Q: A phenylalanine sits in a loop beside a pair of aspartates on the target, the head decoration protein from Elizabethkingia. What suits such a site?

Target: MKQINSNYEAGRQIVVFDEIVTTLPGGAHVERGGAIARFTDGILPAGTAIVKDDADLYQVLAADATAFDDVVGLTSHDVAIDDFPLVAVVTGGTFRVDAVPAFEKTHVVDIKKAVPTLISH

Starting 69-residue minibinder: SFFQDMIDEMINEILRNLSYRIVPLAEKKRANGGELPPEERAELDRLYEIFDEVFAFRDERKAARAAAQ

Predicted starting complex, target first:
């Protein structure tokens, strides 16, 4: 029952996922500098797009990104950046477009092309 | 070139090894409500400082190599 607890950890009460089917095994080591640069209040919100890099590491999708081919999924829960590096990432499931961060909402078509196992409402 | 590819591979291996050392400490901190013994907290802070510097260096190299192509 991940949904209930994650909604309160970040001080937000937002439901992003109606169904989580698959996640990255073991979570993702997400590089914190990019997360801080994008989310200055120190909370990585649920529904944030995560991209893979060369070192078996992951990065938050940059706020000025123009390419989405390396997106692997969306974060499942709000996560305090002080609690990095392991972040749970959903690679398949059903999510609410209006509940994800604004940048992901704007680019939902491209994100869904990169991760076709994600279904949006 | 071969040498530039070798250097980038070494940098990625350094980042992987730092991640291997950081993750258990960071997870222990999270499990303990944000607290670690002072020695472990100092080690975690030092590892993150190094990780962030190496990561920034890798980004600079990627940009420089892309511009040279």
């Amino acid at each position: 029952m991940k949904q209930i607890n994650s909604n309160y950890e970040a001080g937000r009460q937002i439901v992003v996922f109606d169904e989580i089917v698959t996640t990255l095994p073991g979570g993702a080591h997400v590089e914190r500098g990019g997360a801080i640069a994008r989310f200055t209040d120190g909370i990585l919100p649920a529904g944030t797009a995560i991209v893979k890099d060369d070192a078996d590491l992951y990065q938050v999708l940059a706020a000025d990104a123009t390419a989405f081919d390396d997106v692997v999924g969306l974060t499942s829960h709000d996560v305090a950046i002080d609690d990095f590096p392991l972040v749970a990432v959903v690679t398949g499931g059903t999510f609410r477009v209006d509940a994800v961060p604004a940048f992901e909402k704007t680019h939902v078509v491209d994100i869904k092309k990169a991760v076709p196992t994600l279904i949006s409402h | 070139s071969f040498f530039q590819d070798m250097i980038d591979e070494m940098i990625n291996e350094i980042l992987r090894n730092l991640s291997y050392r950081i993750v258990p400490l960071a997870e222990k901190k999270r499990a303990n409500g944000g607290e670690l013994p002072p020695e472990e907290r100092a080690e975690l802070d030092r590892l993150y400082e190094i990780f962030d510097e190496v990561f920034a260096f890798r980004d600079e190299r990627k940009a420089a190599r892309a511009a040279a192509q």

A: Predictions are the only guide, since every structure and binding effect here is computed rather than measured. Each trial makes substitutions in the parent, the best binder so far.

Q: What do E27W and R58W do?

A: Binder E27 rests against target L86, and binder R58 forms a salt bridge with target D53. The modelled interaction gets much weaker. No reliable pose emerges, so lost charge and added bulk are only possible explanations.

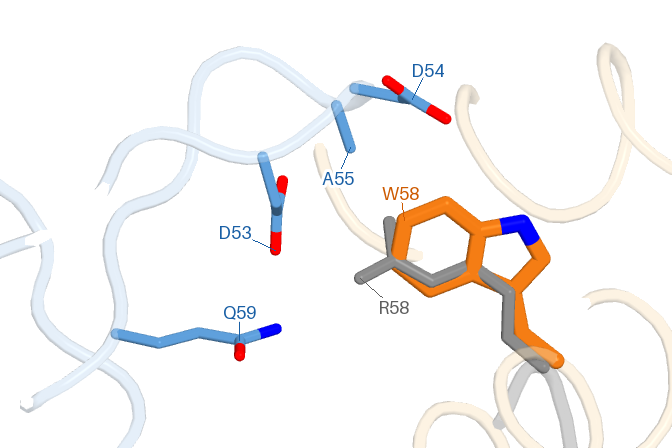
R58W overlaid on the parent's pose, with the old side chain gray, the new one orange, and target D53, D54, A55 and Q59 blue. The close-ups each come from a single predicted structure, whose polar contacts are dashed; the text follows the consensus of the predictions, so the two can differ.

Q: And E27Y with R58L?

A: With the same contacts to target L86 and D53 at stake, this pair comes out far behind in the prediction. It cannot be placed confidently either. Both trials remove the salt bridge, but neither isolates that loss.

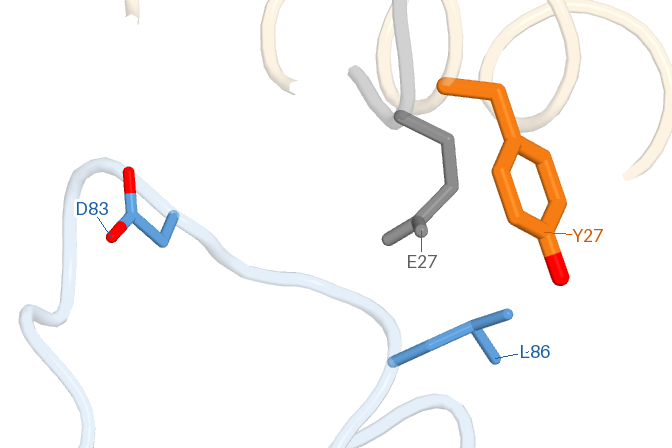
E27Y overlaid on the parent's pose, near target D83 and L86.

Q: What about S19K and I22A?

A: Binder S19 hydrogen-bonds to target H29, while I22 touches target P85. Together the substitutions are predicted to stabilize the complex greatly, and both are kept. K19 lies against target L57 and F84, binder A22 and V23 also meet F84, and E27 switches from target L86 to H29. A long lysine and a small alanine may let the first helix settle around the phenylalanine ring.

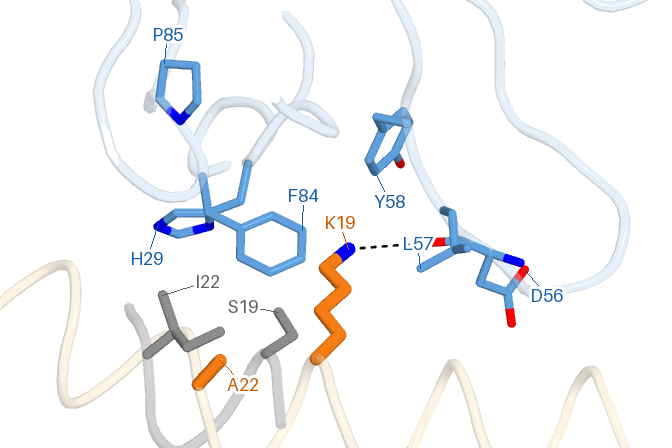
S19K and I22A with target H29, L57, F84 and P85.

Q: How does K29T fare?

A: In the new parent, K29 pairs with target D83. Threonine is expected to hurt. It makes no lasting contact, probably lacking the reach and charge, and a new bridge from binder R41 to D83 apparently fails to compensate.

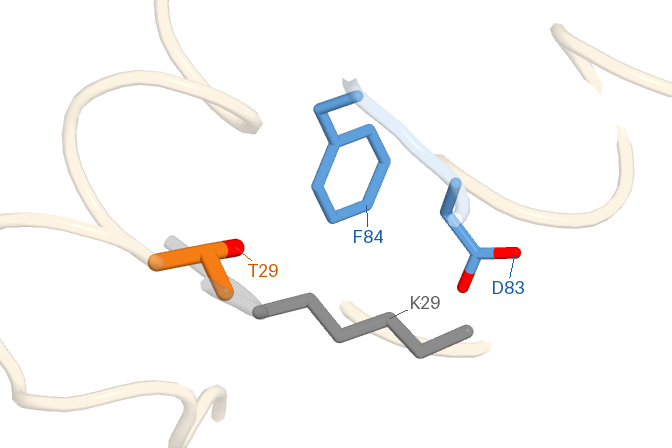
K29T near target D83 and F84.

Q: What happens with K19R and E27Y?

A: Binder K19 touches target L57 and F84, and E27 hydrogen-bonds to target H29. The variant falls far behind in the prediction. Those contacts survive and Y27 adds target L86, though binder A22 leaves F84. The contacts do not readily explain so large a drop.

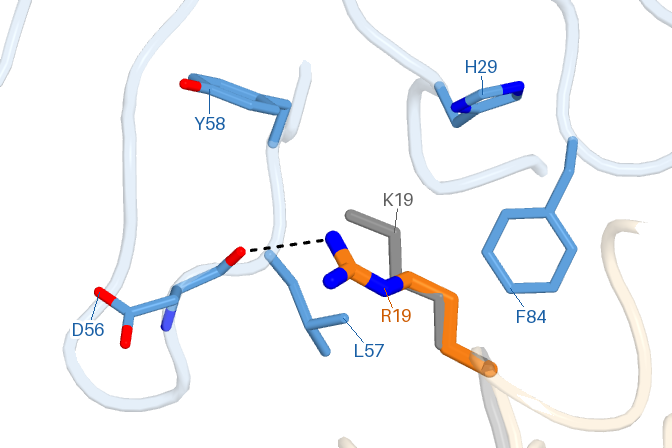
K19R among target H29, L57 and F84.

Q: And R21Q with E27D?

A: Binder R21 has no steady partner, whereas E27 bonds to target H29. The modelled interaction gets much stronger, making this the parent. Q21 stays free of the target and D27 keeps the bond. The shorter acid may hold the histidine with less loss of flexibility, but either substitution could be responsible.

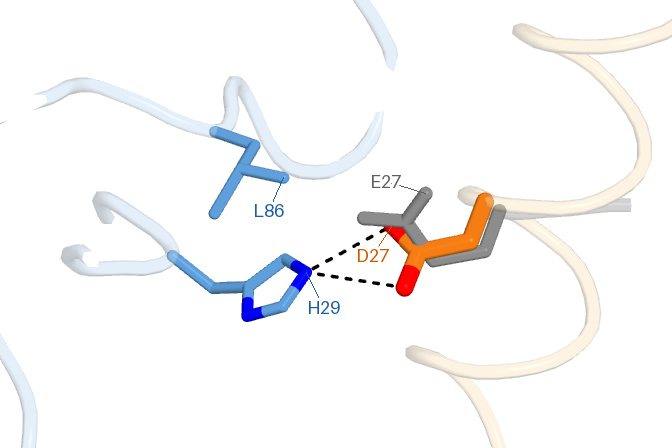
E27D beside target H29 and L86.

Q: What follows from L15G and R58W?

A: Binder L15 sits against target L57, and R58 now bridges to target D53 and D54. The pair is predicted to destabilize the complex severely, leaving no dependable pose. Glycine plausibly loosens the helix and removes packing, while tryptophan cannot match the acids' charge.

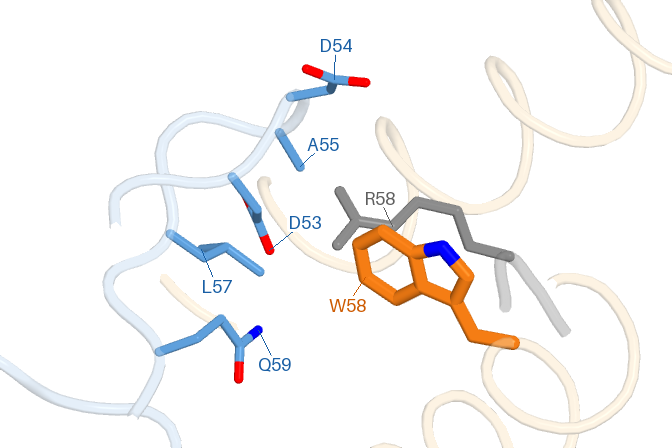
R58W with target D53, D54 and L57.

Q: How about D27S and K29V?

A: These binder positions hold target H29 and D83, respectively. Replacing both is expected to hurt badly. Neither new side chain keeps a steady contact, and binder V23 loses target F84, suggesting that the polar links help seat this end of the helix.

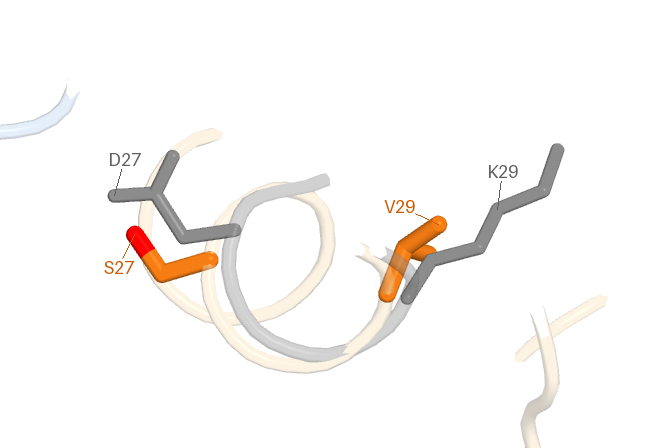
D27S and K29V, with the parent overlaid on the new pose and no target residue near enough to draw.

Q: What do R16Q and F55I change?

A: Binder R16 hydrogen-bonds to the backbone of target D54 and A55, and F55 covers target E31, L57 and Q59. The prediction is about level, so the parent stays. Q16 bonds to the backbone of target A55 and D56, while I55 only grazes L57. Either the ring is dispensable or other changes offset its loss.

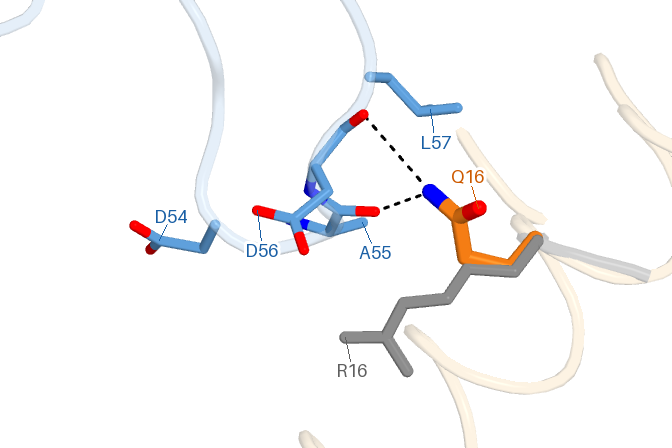
R16Q beside target D54, A55, D56 and L57.

Q: And L15V alone?

A: Binder L15 leans on target L57. With valine, the modelled interaction gets weaker. V15 touches target A55 and L57, but binder N12 and R58 lose their polar links to target D54. The shorter, branched side chain may shift how the helix sits.

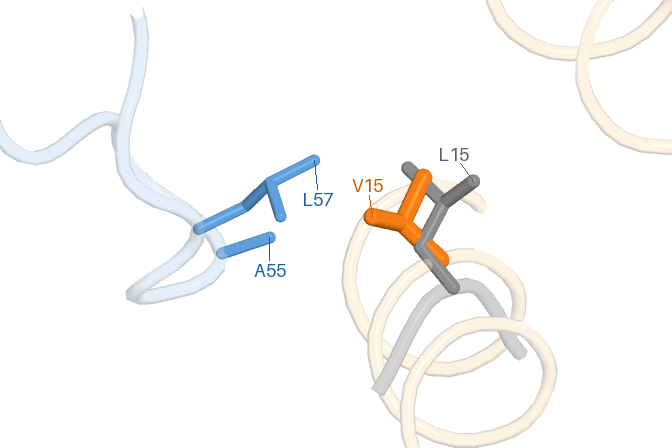
L15V with target A55 and L57.

Q: What about A26L with K62Y?

A: Binder A26 just brushes target D83 and F84, and K62 forms a salt bridge with target D54. A large destabilization is predicted. With no trustworthy pose, crowding of the loop by leucine is only a guess.

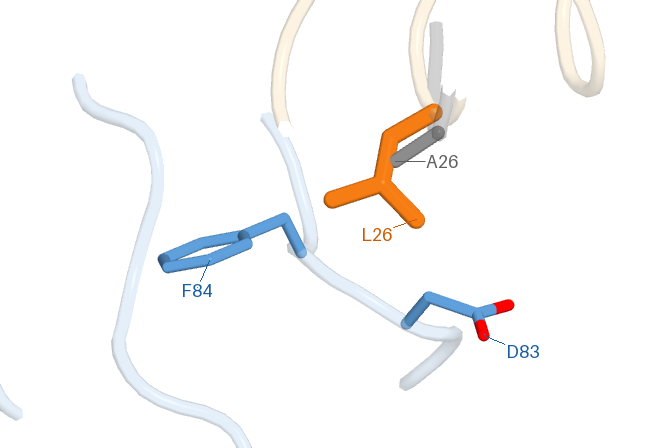
A26L overlaid on the parent's pose, near target D83 and F84.

Q: How does R16I do?

A: It replaces the binder arginine that bonds to the backbone of target D54 and A55. Predicted binding hardly changes, and the parent is retained. I16 merely skims target A55, D56 and L57, so those backbone bonds seem to contribute little.

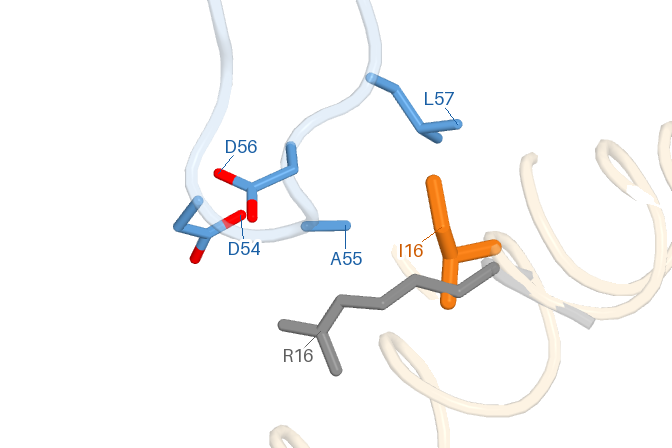
R16I near target D54, A55, D56 and L57.

Q: And V23H with R30I?

A: Binder V23 nestles against target H29 and F84, while R30 pairs with target D82 and bonds to the F84 backbone. This variant lands far behind in the prediction, and its placement is uncertain. Histidine may fit poorly in valine's space, and isoleucine cannot make arginine's polar links.

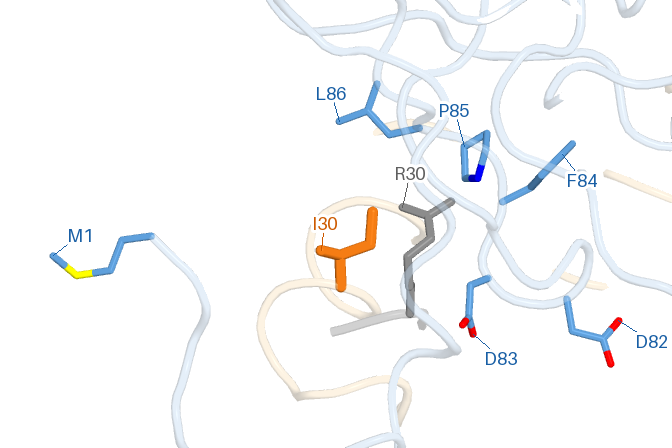
R30I with target D82, D83, F84 and P85.

Q: What if K19R is paired with K62Y?

A: Binder K19 lies on target L57 and F84, and K62 pairs with target D54. The combination is expected neither to help nor to hurt, and is not kept. R19 retains F84, and Y62 hydrogen-bonds to D54. This tolerance points toward E27Y and A26L as the likelier causes of the earlier drops.

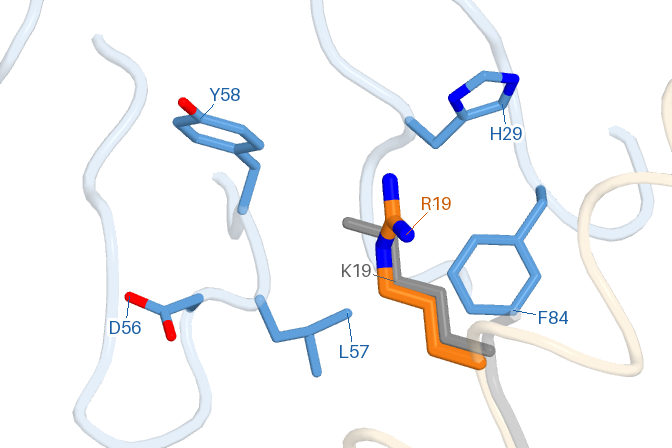
K19R near target H29, L57, Y58 and F84.

Q: What comes of D27E and Y48N?

A: Binder D27 bonds to target H29. Binder Y48 touches target R32, D83 and F84, bonding to the backbone of R32 and D83. The modelled interaction stays about the same, and the parent stands. E27 keeps H29, while N48 touches R32 and hydrogen-bonds to D83. Both may be neutral, or a gain at 48 may mask a cost at 27.

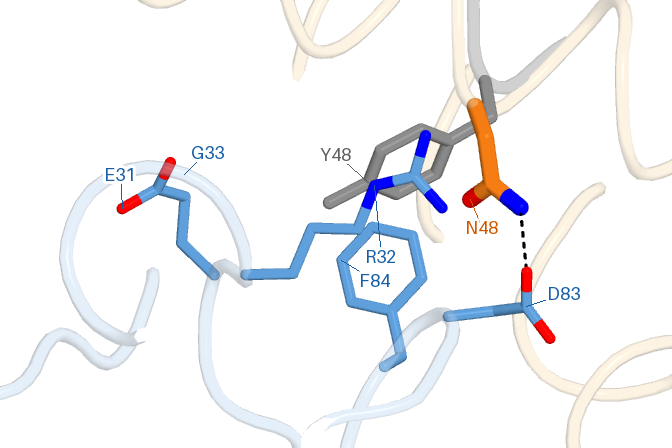
Y48N among target R32, D83 and F84.

Q: And Y48L?

A: The same tyrosine contacts with target R32, D83 and F84 are in play. Leucine comes out ahead in the prediction and is kept. It still rests on R32 and D83, without the hydrogen bonds, so a compact, helix-friendly side chain may matter more here than those bonds.

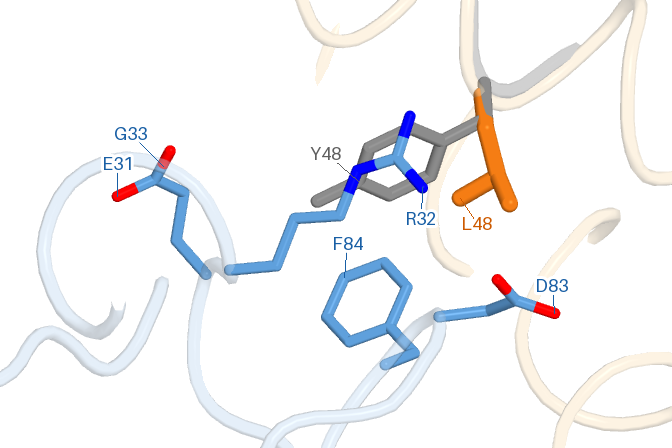
Y48L among target R32, D83 and F84.

Q: Which design is best overall?

A: The one carrying S19K, R21Q, I22A, E27D and Y48L. It is far ahead of the start in the prediction, with a confidently modelled interface.

Final design: SFFQDMIDEMINEILRNLKYQAVPLADKKRANGGELPPEERAELDRLLEIFDEVFAFRDERKAARAAAQ

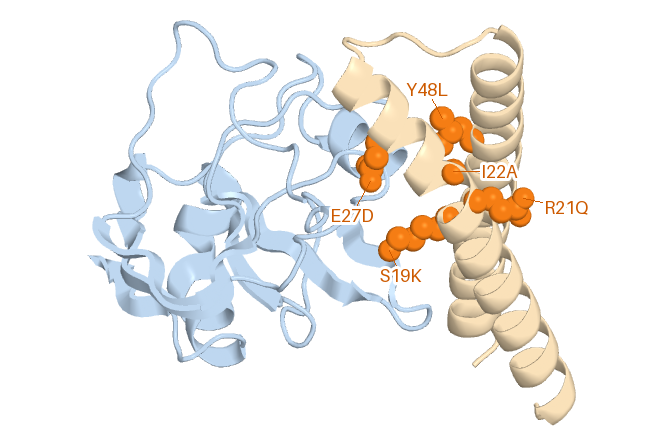
The final complex, with the target pale blue, the binder pale orange and side chains that differ from the start as orange spheres.

Q: What does this target want from a binder?

A: The predictions favor close nonpolar packing around target F84 and L57, supplied by binder L15, the long chain of K19, a small A22, V23 and F51. Around that center they favor positive charges facing acids: binder K29 and R30 toward target D83 and D82, and binder R58 toward target D53 and D54. An acid at binder position 27 suits target H29, and leucine at 48 suits target R32 and D83. Binder position 16 tolerates change, as 55 and 62 may.

They disfavor shortening binder L15 or K29. On the less direct evidence of paired substitutions, they also disfavor aromatic rings at 27, extra bulk at 23 or 26, and loss of positive charge at 30 or 58.